Changes to an Antibody Fv Against UDP-Glycosyltransferase 87A2

The binder covers a patch of the target built mainly from two helices, with nearby loops at its edge. The patch mixes greasy and aromatic side chains with acidic and basic ones. The target is UDP-glycosyltransferase 87A2 from Mesangiospermae, a plant enzyme; the sequence shown may be one domain of it. The binder is an antibody Fv. All structures and binding outcomes here are computed predictions, not measurements.

Target sequence: MERPATDCCHVVAMPYPGRGHINPMMNICEEIVSRKPHNILITFVVTEEWLGLIRPRNRPSMHDNIRFVTIPNVVPSEHDRSKDLDAFVEAVFRKMEGPFEELLDRIEVPVSAIVADSHLLWALDVGNRRNIPVASLWPMSASVFSVIYHFELLKQNGHLPVQLSVDTGLTSKSEDMK

Starting design, heavy chain then light chain: VH: DVQLQESGPSLVKPSQTLSLTCSVTGDSIKGDYWSWIRKFPGNRLEYMGYVSKGDRTRYNPSLKSRISITRDTSKNQYYLDLNSVTTEDTATYYCANLLKLYWGQGTLVTVSA VL: DIVLTQSPATLSVTPGNSVSLSCRASQSVSNFLHWYQQKSHESPRLLIKYANTLGSGIPSRFSGSGSGTDFTLSINSVETEDFGMYFCQQFLPALTTFGGGTKLEIK

Residues are numbered sequentially along each chain. On the target, the first helix presents Leu85, Asp86, Val89, Glu90, Phe93, Arg94 and Glu97, and the second Leu121, Trp122, Leu124, Asp125, Asn128 and Arg129. Tyr16, Ser118, His119 and Trp138 lie in loops. The light chain mostly covers the loops and the start of the first helix; the heavy chain covers the rest. The starting design is the first baseline.

1. For this binder, glutamate in place of light-chain Tyr50 is predicted to hinder binding, by a large margin. Tyr50, in CDR-L2, packs against target Leu85 and Val89 in the baseline. With glutamate, the model no longer settles on a trustworthy placement. A likely reason is that a charged side chain suits this greasy spot poorly. The baseline keeps Tyr50.

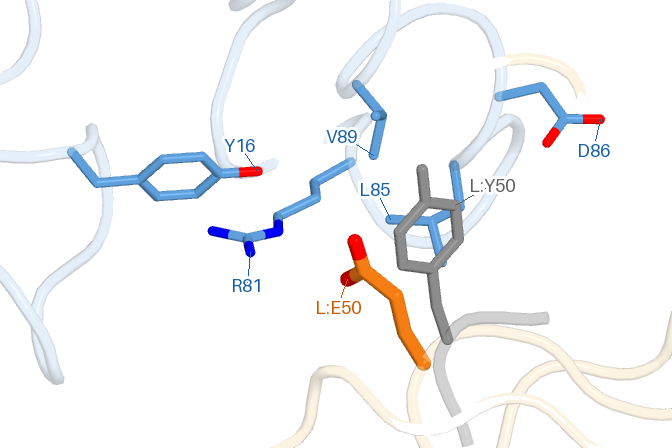
Light-chain Tyr50 (gray) changed to glutamate (orange), with target residues including Leu85, Asp86 and Val89 in blue. These views use one predicted model apiece and draw its polar contacts as dashes; only those that persist from model to model count as bonds in the text.

2. Following valine in place of light-chain Phe91, the binder–target complex is predicted to show strongly impaired binding. Phe91, in CDR-L3, packs on target Phe93 and His119, and its backbone hydrogen bonds to His119. The variant's placement is too uncertain to read contacts from. Valine is smaller and not aromatic, so it probably fills the space beside these two rings less well. Phe91 stays.

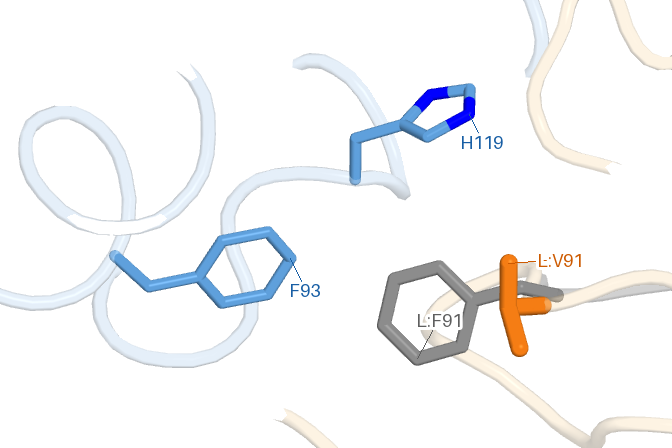
Light-chain Phe91 changed to valine, with target Phe93 and His119.

3. Next comes aspartate in place of heavy-chain Lys100; relative to the baseline, binding is predicted to improve greatly. In CDR-H3, Lys100 sits near target Arg94, positive beside positive. Asp100 forms a salt bridge with Arg94 instead, though it also lies near the like-charged Glu90. The pose shifts, and heavy-chain Arg56 now packs on target Asn128. Replacing repulsion with attraction at Arg94 is the likely benefit. Asp100 enters the baseline.

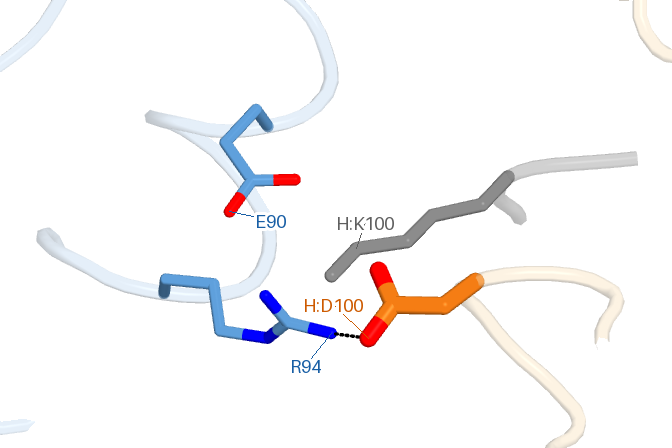
Heavy-chain Lys100 changed to aspartate, with target Glu90 and Arg94.

4. For this binder, tyrosine in place of light-chain Lys49 is predicted to hinder binding severely. Lys49 is a framework residue next to CDR-L2; it packs on target Asp86 and forms a salt bridge with it. The variant yields no dependable pose. Tyrosine carries no positive charge to pair with Asp86, which plausibly accounts for the loss. Lys49 is retained.

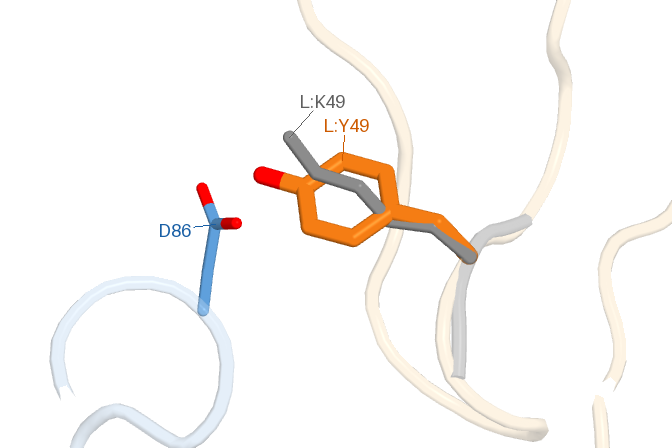
Light-chain Lys49 changed to tyrosine, laid onto the earlier design's pose, with target Asp86.

5. Following histidine in place of heavy-chain Tyr33, leucine in place of light-chain Val29 and lysine in place of light-chain Leu92, the complex is predicted to show much poorer binding. In the baseline, Tyr33 in CDR-H1 packs on target Leu121 and hydrogen bonds to Asp125 and to the backbone of Trp122. Val29 in CDR-L1 only grazes Trp138, while Leu92 in CDR-L3 packs on His119 and Trp138. The model cannot place the triple variant reliably, and this trial alone cannot say which change is responsible. None is kept.

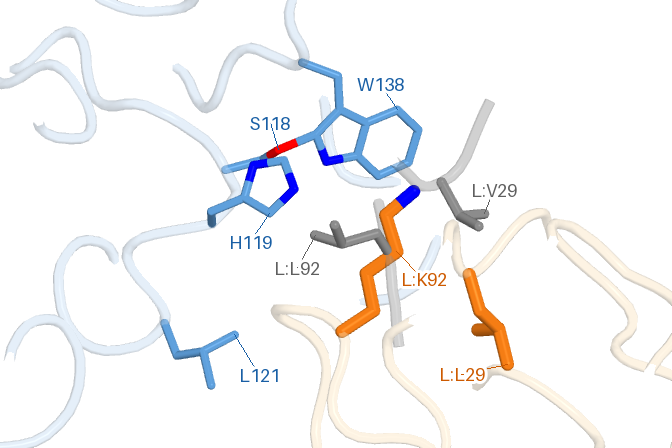
Light-chain Leu92 changed to lysine and Val29 to leucine, with target Ser118, His119, Leu121 and Trp138.

6. Glutamine in place of heavy-chain Tyr33 is tried alone; relative to the baseline, binding is predicted to deteriorate sharply. The baseline tyrosine combines packing on target Leu121 with hydrogen bonds to Asp125 and the Trp122 backbone. Glutamine is polar but has no ring, so it probably cannot replace the packing. No credible pose emerges, and Tyr33 remains.

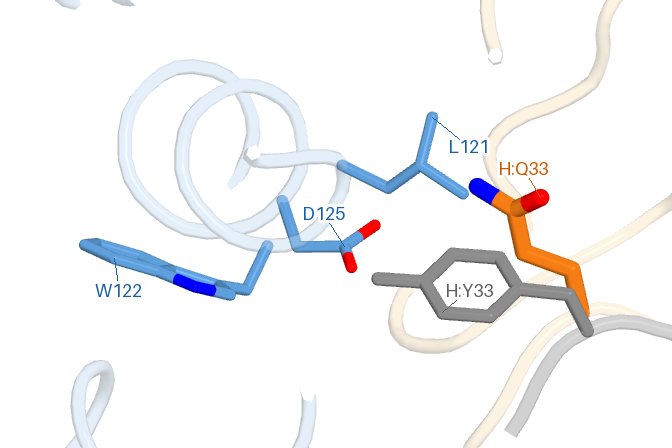
Heavy-chain Tyr33 changed to glutamine, laid onto the earlier design's pose, with target Leu121, Trp122 and Asp125.

7. For this binder, serine in place of heavy-chain Tyr33 is predicted to hinder binding, again by a wide margin. Serine keeps a hydroxyl group but is far smaller than tyrosine, so it likely leaves much of the space beside target Leu121 empty. The variant's pose is again unreliable, and the baseline is unchanged.

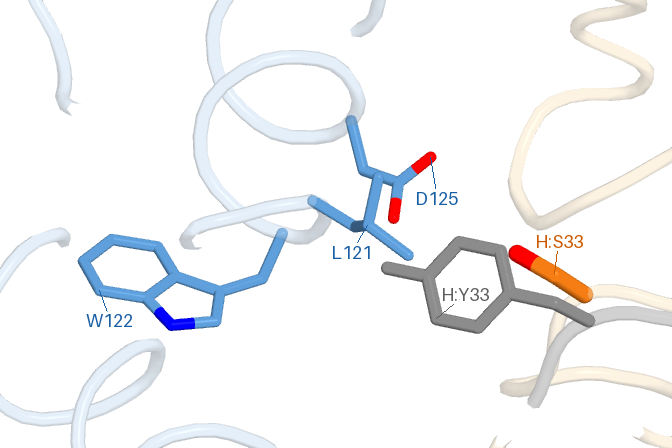
Heavy-chain Tyr33 changed to serine, laid onto the earlier design's pose, with target Leu121, Trp122 and Asp125.

8. Following glutamine in place of light-chain Ser28, valine in place of light-chain Asn31 and methionine in place of light-chain Leu92, the complex is predicted to show improved binding. In CDR-L1, residue 28 goes from grazing target Trp138 to a backbone hydrogen bond with it, while residue 31 touches Leu85 only lightly before and after. In CDR-L3, Met92 packs on His119 but gives up Leu92's packing on Trp138. The gain belongs to the set, since no change is tested alone. All three join the baseline.

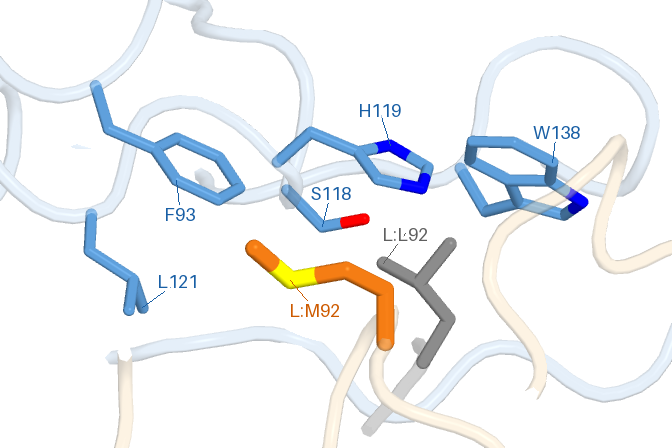
Light-chain Leu92 changed to methionine, with target residues including His119 and Trp138.

9. Tyrosine now takes the place of light-chain Met92; relative to the baseline, binding is predicted to deteriorate, clearly but not drastically. Met92 packs on target His119, whereas Tyr92 packs on Trp138 instead. The bulkier, more rigid ring may fit less well beside His119. Met92 is kept.

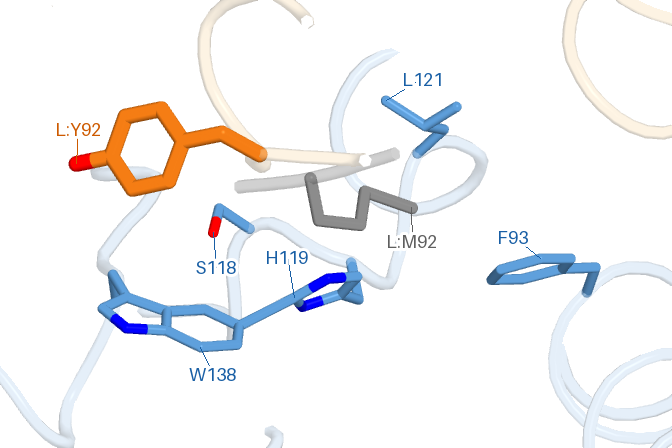
Light-chain Met92 changed to tyrosine, with target residues including His119 and Trp138.

10. For this binder, leucine in place of light-chain Val29 is predicted to be binding-neutral. Both side chains merely brush target Trp138, and both are greasy and similar in size, so little changes. The result also makes this change an unlikely cause of the heavy loss in trial 5, although the baseline was different then. Val29 stays.

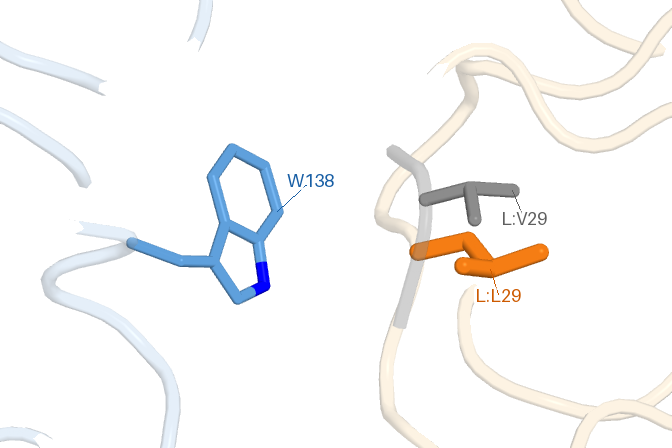
Light-chain Val29 changed to leucine, with target Trp138.

11. Following arginine in place of heavy-chain Tyr50, the complex is predicted to show severely impaired binding. In CDR-H2, Tyr50 lightly touches target Leu121 and Leu124; Arg50 touches only Leu121. The larger effect is nearby: heavy-chain Tyr33 and Ser52 lose their hydrogen bonds to Asp125, and Lys53 stops packing on it. The long, charged arginine probably disturbs this cluster. Tyr50 remains.

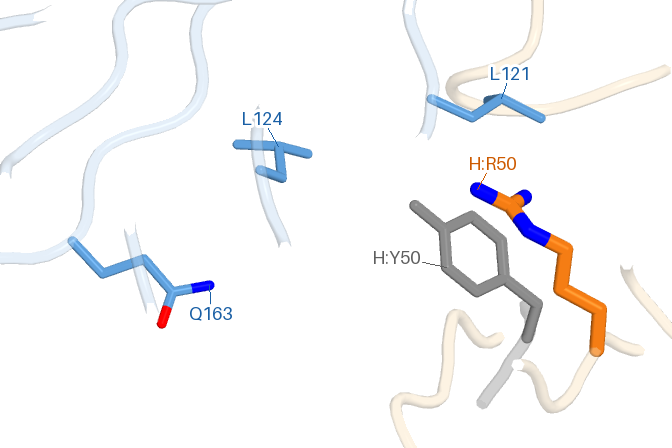
Heavy-chain Tyr50 changed to arginine, with target Leu121, Leu124 and Gln163.

12. Isoleucine in place of heavy-chain Lys53 follows; relative to the baseline, binding is predicted to deteriorate greatly. Lys53, in CDR-H2, forms a salt bridge with target Glu97 and packs on Asp125, despite lying near the like-charged Arg129. Ile53 has no steady contact. The pose shifts, and Tyr33 loses its hydrogen bond to Asp125. New packing by heavy-chain Arg58 on Leu124 and light-chain Phe32 on His21 does not compensate. Losing the positive charge opposite Glu97 is the probable cause. Lys53 is retained.

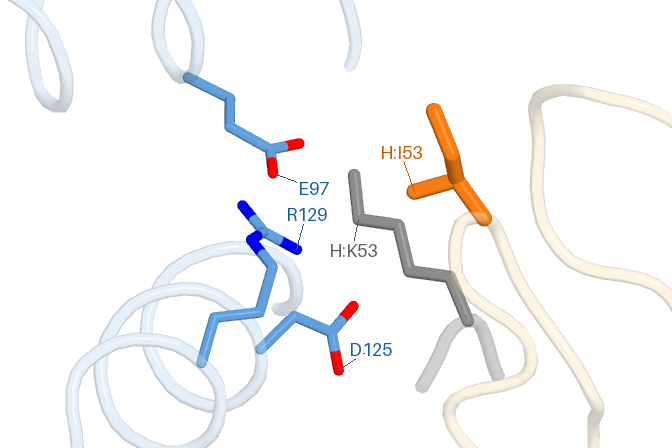
Heavy-chain Lys53 changed to isoleucine, with target Glu97, Asp125 and Arg129.

13. For this binder, tryptophan in place of heavy-chain Thr57, glutamine in place of light-chain Ser30 and valine in place of light-chain Tyr50 are together predicted to hinder binding strongly. Residue 57, in CDR-H2, has no steady target contact before or after. In CDR-L1, residue 30 trades packing on target Trp138 for contacts with His21 and Met140. Val50 still packs on Leu85, Asp86 and Val89, as Tyr50 does. The contacts do not single out a culprit, and all three changes are dropped.

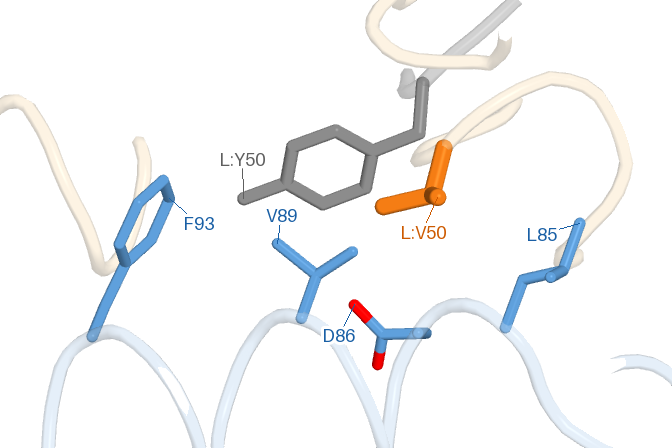
Light-chain Tyr50 changed to valine, with target Leu85, Asp86, Val89 and Phe93.

14. Following lysine in place of heavy-chain Tyr50, leucine in place of heavy-chain Gly54 and proline in place of light-chain Met92, the complex is predicted to show much weaker binding. Lys50 loses Tyr50's light touches on target Leu121 and Leu124. Leu54, also in CDR-H2, gains packing on Asp125, and Pro92 only skims His119 and Leu121 where Met92 packs on His119. The weakened contacts at 50 and 92 may both contribute, but the trial cannot separate them. The baseline stands.

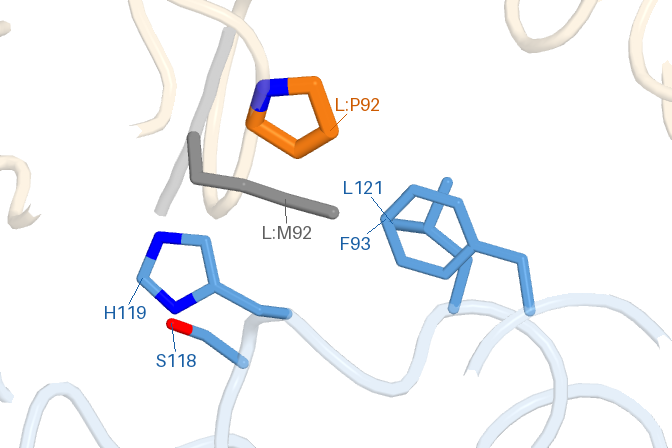
Light-chain Met92 changed to proline, with target Phe93, Ser118, His119 and Leu121.

15. Histidine replaces heavy-chain Arg58; relative to the baseline, binding is predicted to improve. Arg58, in CDR-H2, packs on and hydrogen bonds to target Gln163, while His58 makes no steady contact. Light-chain Gln28 also loses its backbone hydrogen bond to Trp138. These contacts do not explain the gain. His58 joins the baseline.

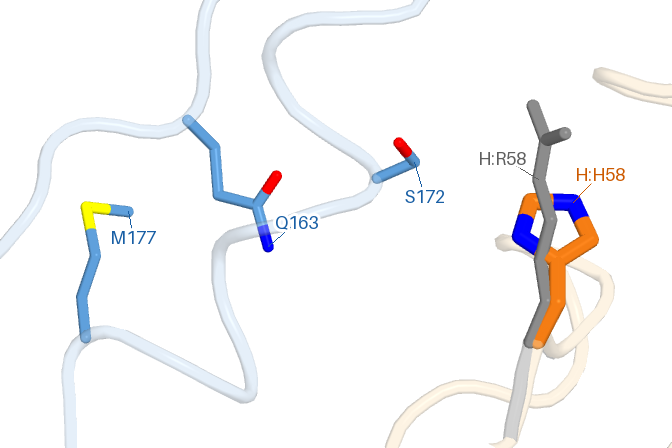
Heavy-chain Arg58 changed to histidine, with target Gln163, Ser172 and Met177.

The overall best design is therefore the starting Fv with heavy-chain Asp100 and His58 and light-chain Gln28, Val31 and Met92. Its predicted binding is far better than the starting design's, and its modelled interface is confident.

Final design, heavy chain then light chain: VH: DVQLQESGPSLVKPSQTLSLTCSVTGDSIKGDYWSWIRKFPGNRLEYMGYVSKGDRTHYNPSLKSRISITRDTSKNQYYLDLNSVTTEDTATYYCANLLDLYWGQGTLVTVSA VL: DIVLTQSPATLSVTPGNSVSLSCRASQQVSVFLHWYQQKSHESPRLLIKYANTLGSGIPSRFSGSGSGTDFTLSINSVETEDFGMYFCQQFMPALTTFGGGTKLEIK

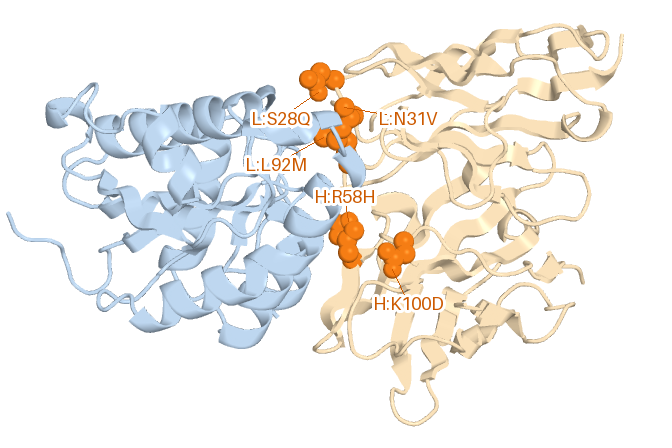
The whole final complex, with the target in pale blue, the binder in pale orange and the side chains that differ from the start as orange spheres.

On the heavy chain, the predictions favor charges that oppose the target's: aspartate at 100 for Arg94 and lysine at 53 for Glu97. Position 33 calls for tyrosine, since glutamine and serine each fail alone and histidine fails within a set. Tyrosine is also preferred at 50, where arginine does badly alone and lysine does badly in company. Histidine is favored over arginine at 58, for reasons the contacts leave open.

On the light chain, lysine at 49 answers Asp86, and phenylalanine at 91 suits Phe93 and His119. Position 50 should avoid glutamate; tyrosine is the safe choice, while valine remains unresolved. Methionine at 92 is favored over tyrosine, with lysine and proline doubtful because they were tried only in sets. Position 29 accepts valine or leucine. In general, the predictions advise against placing like charges together, burying a charge against the greasy Leu85–Val89 surface, or trimming the aromatic residues that anchor the interface.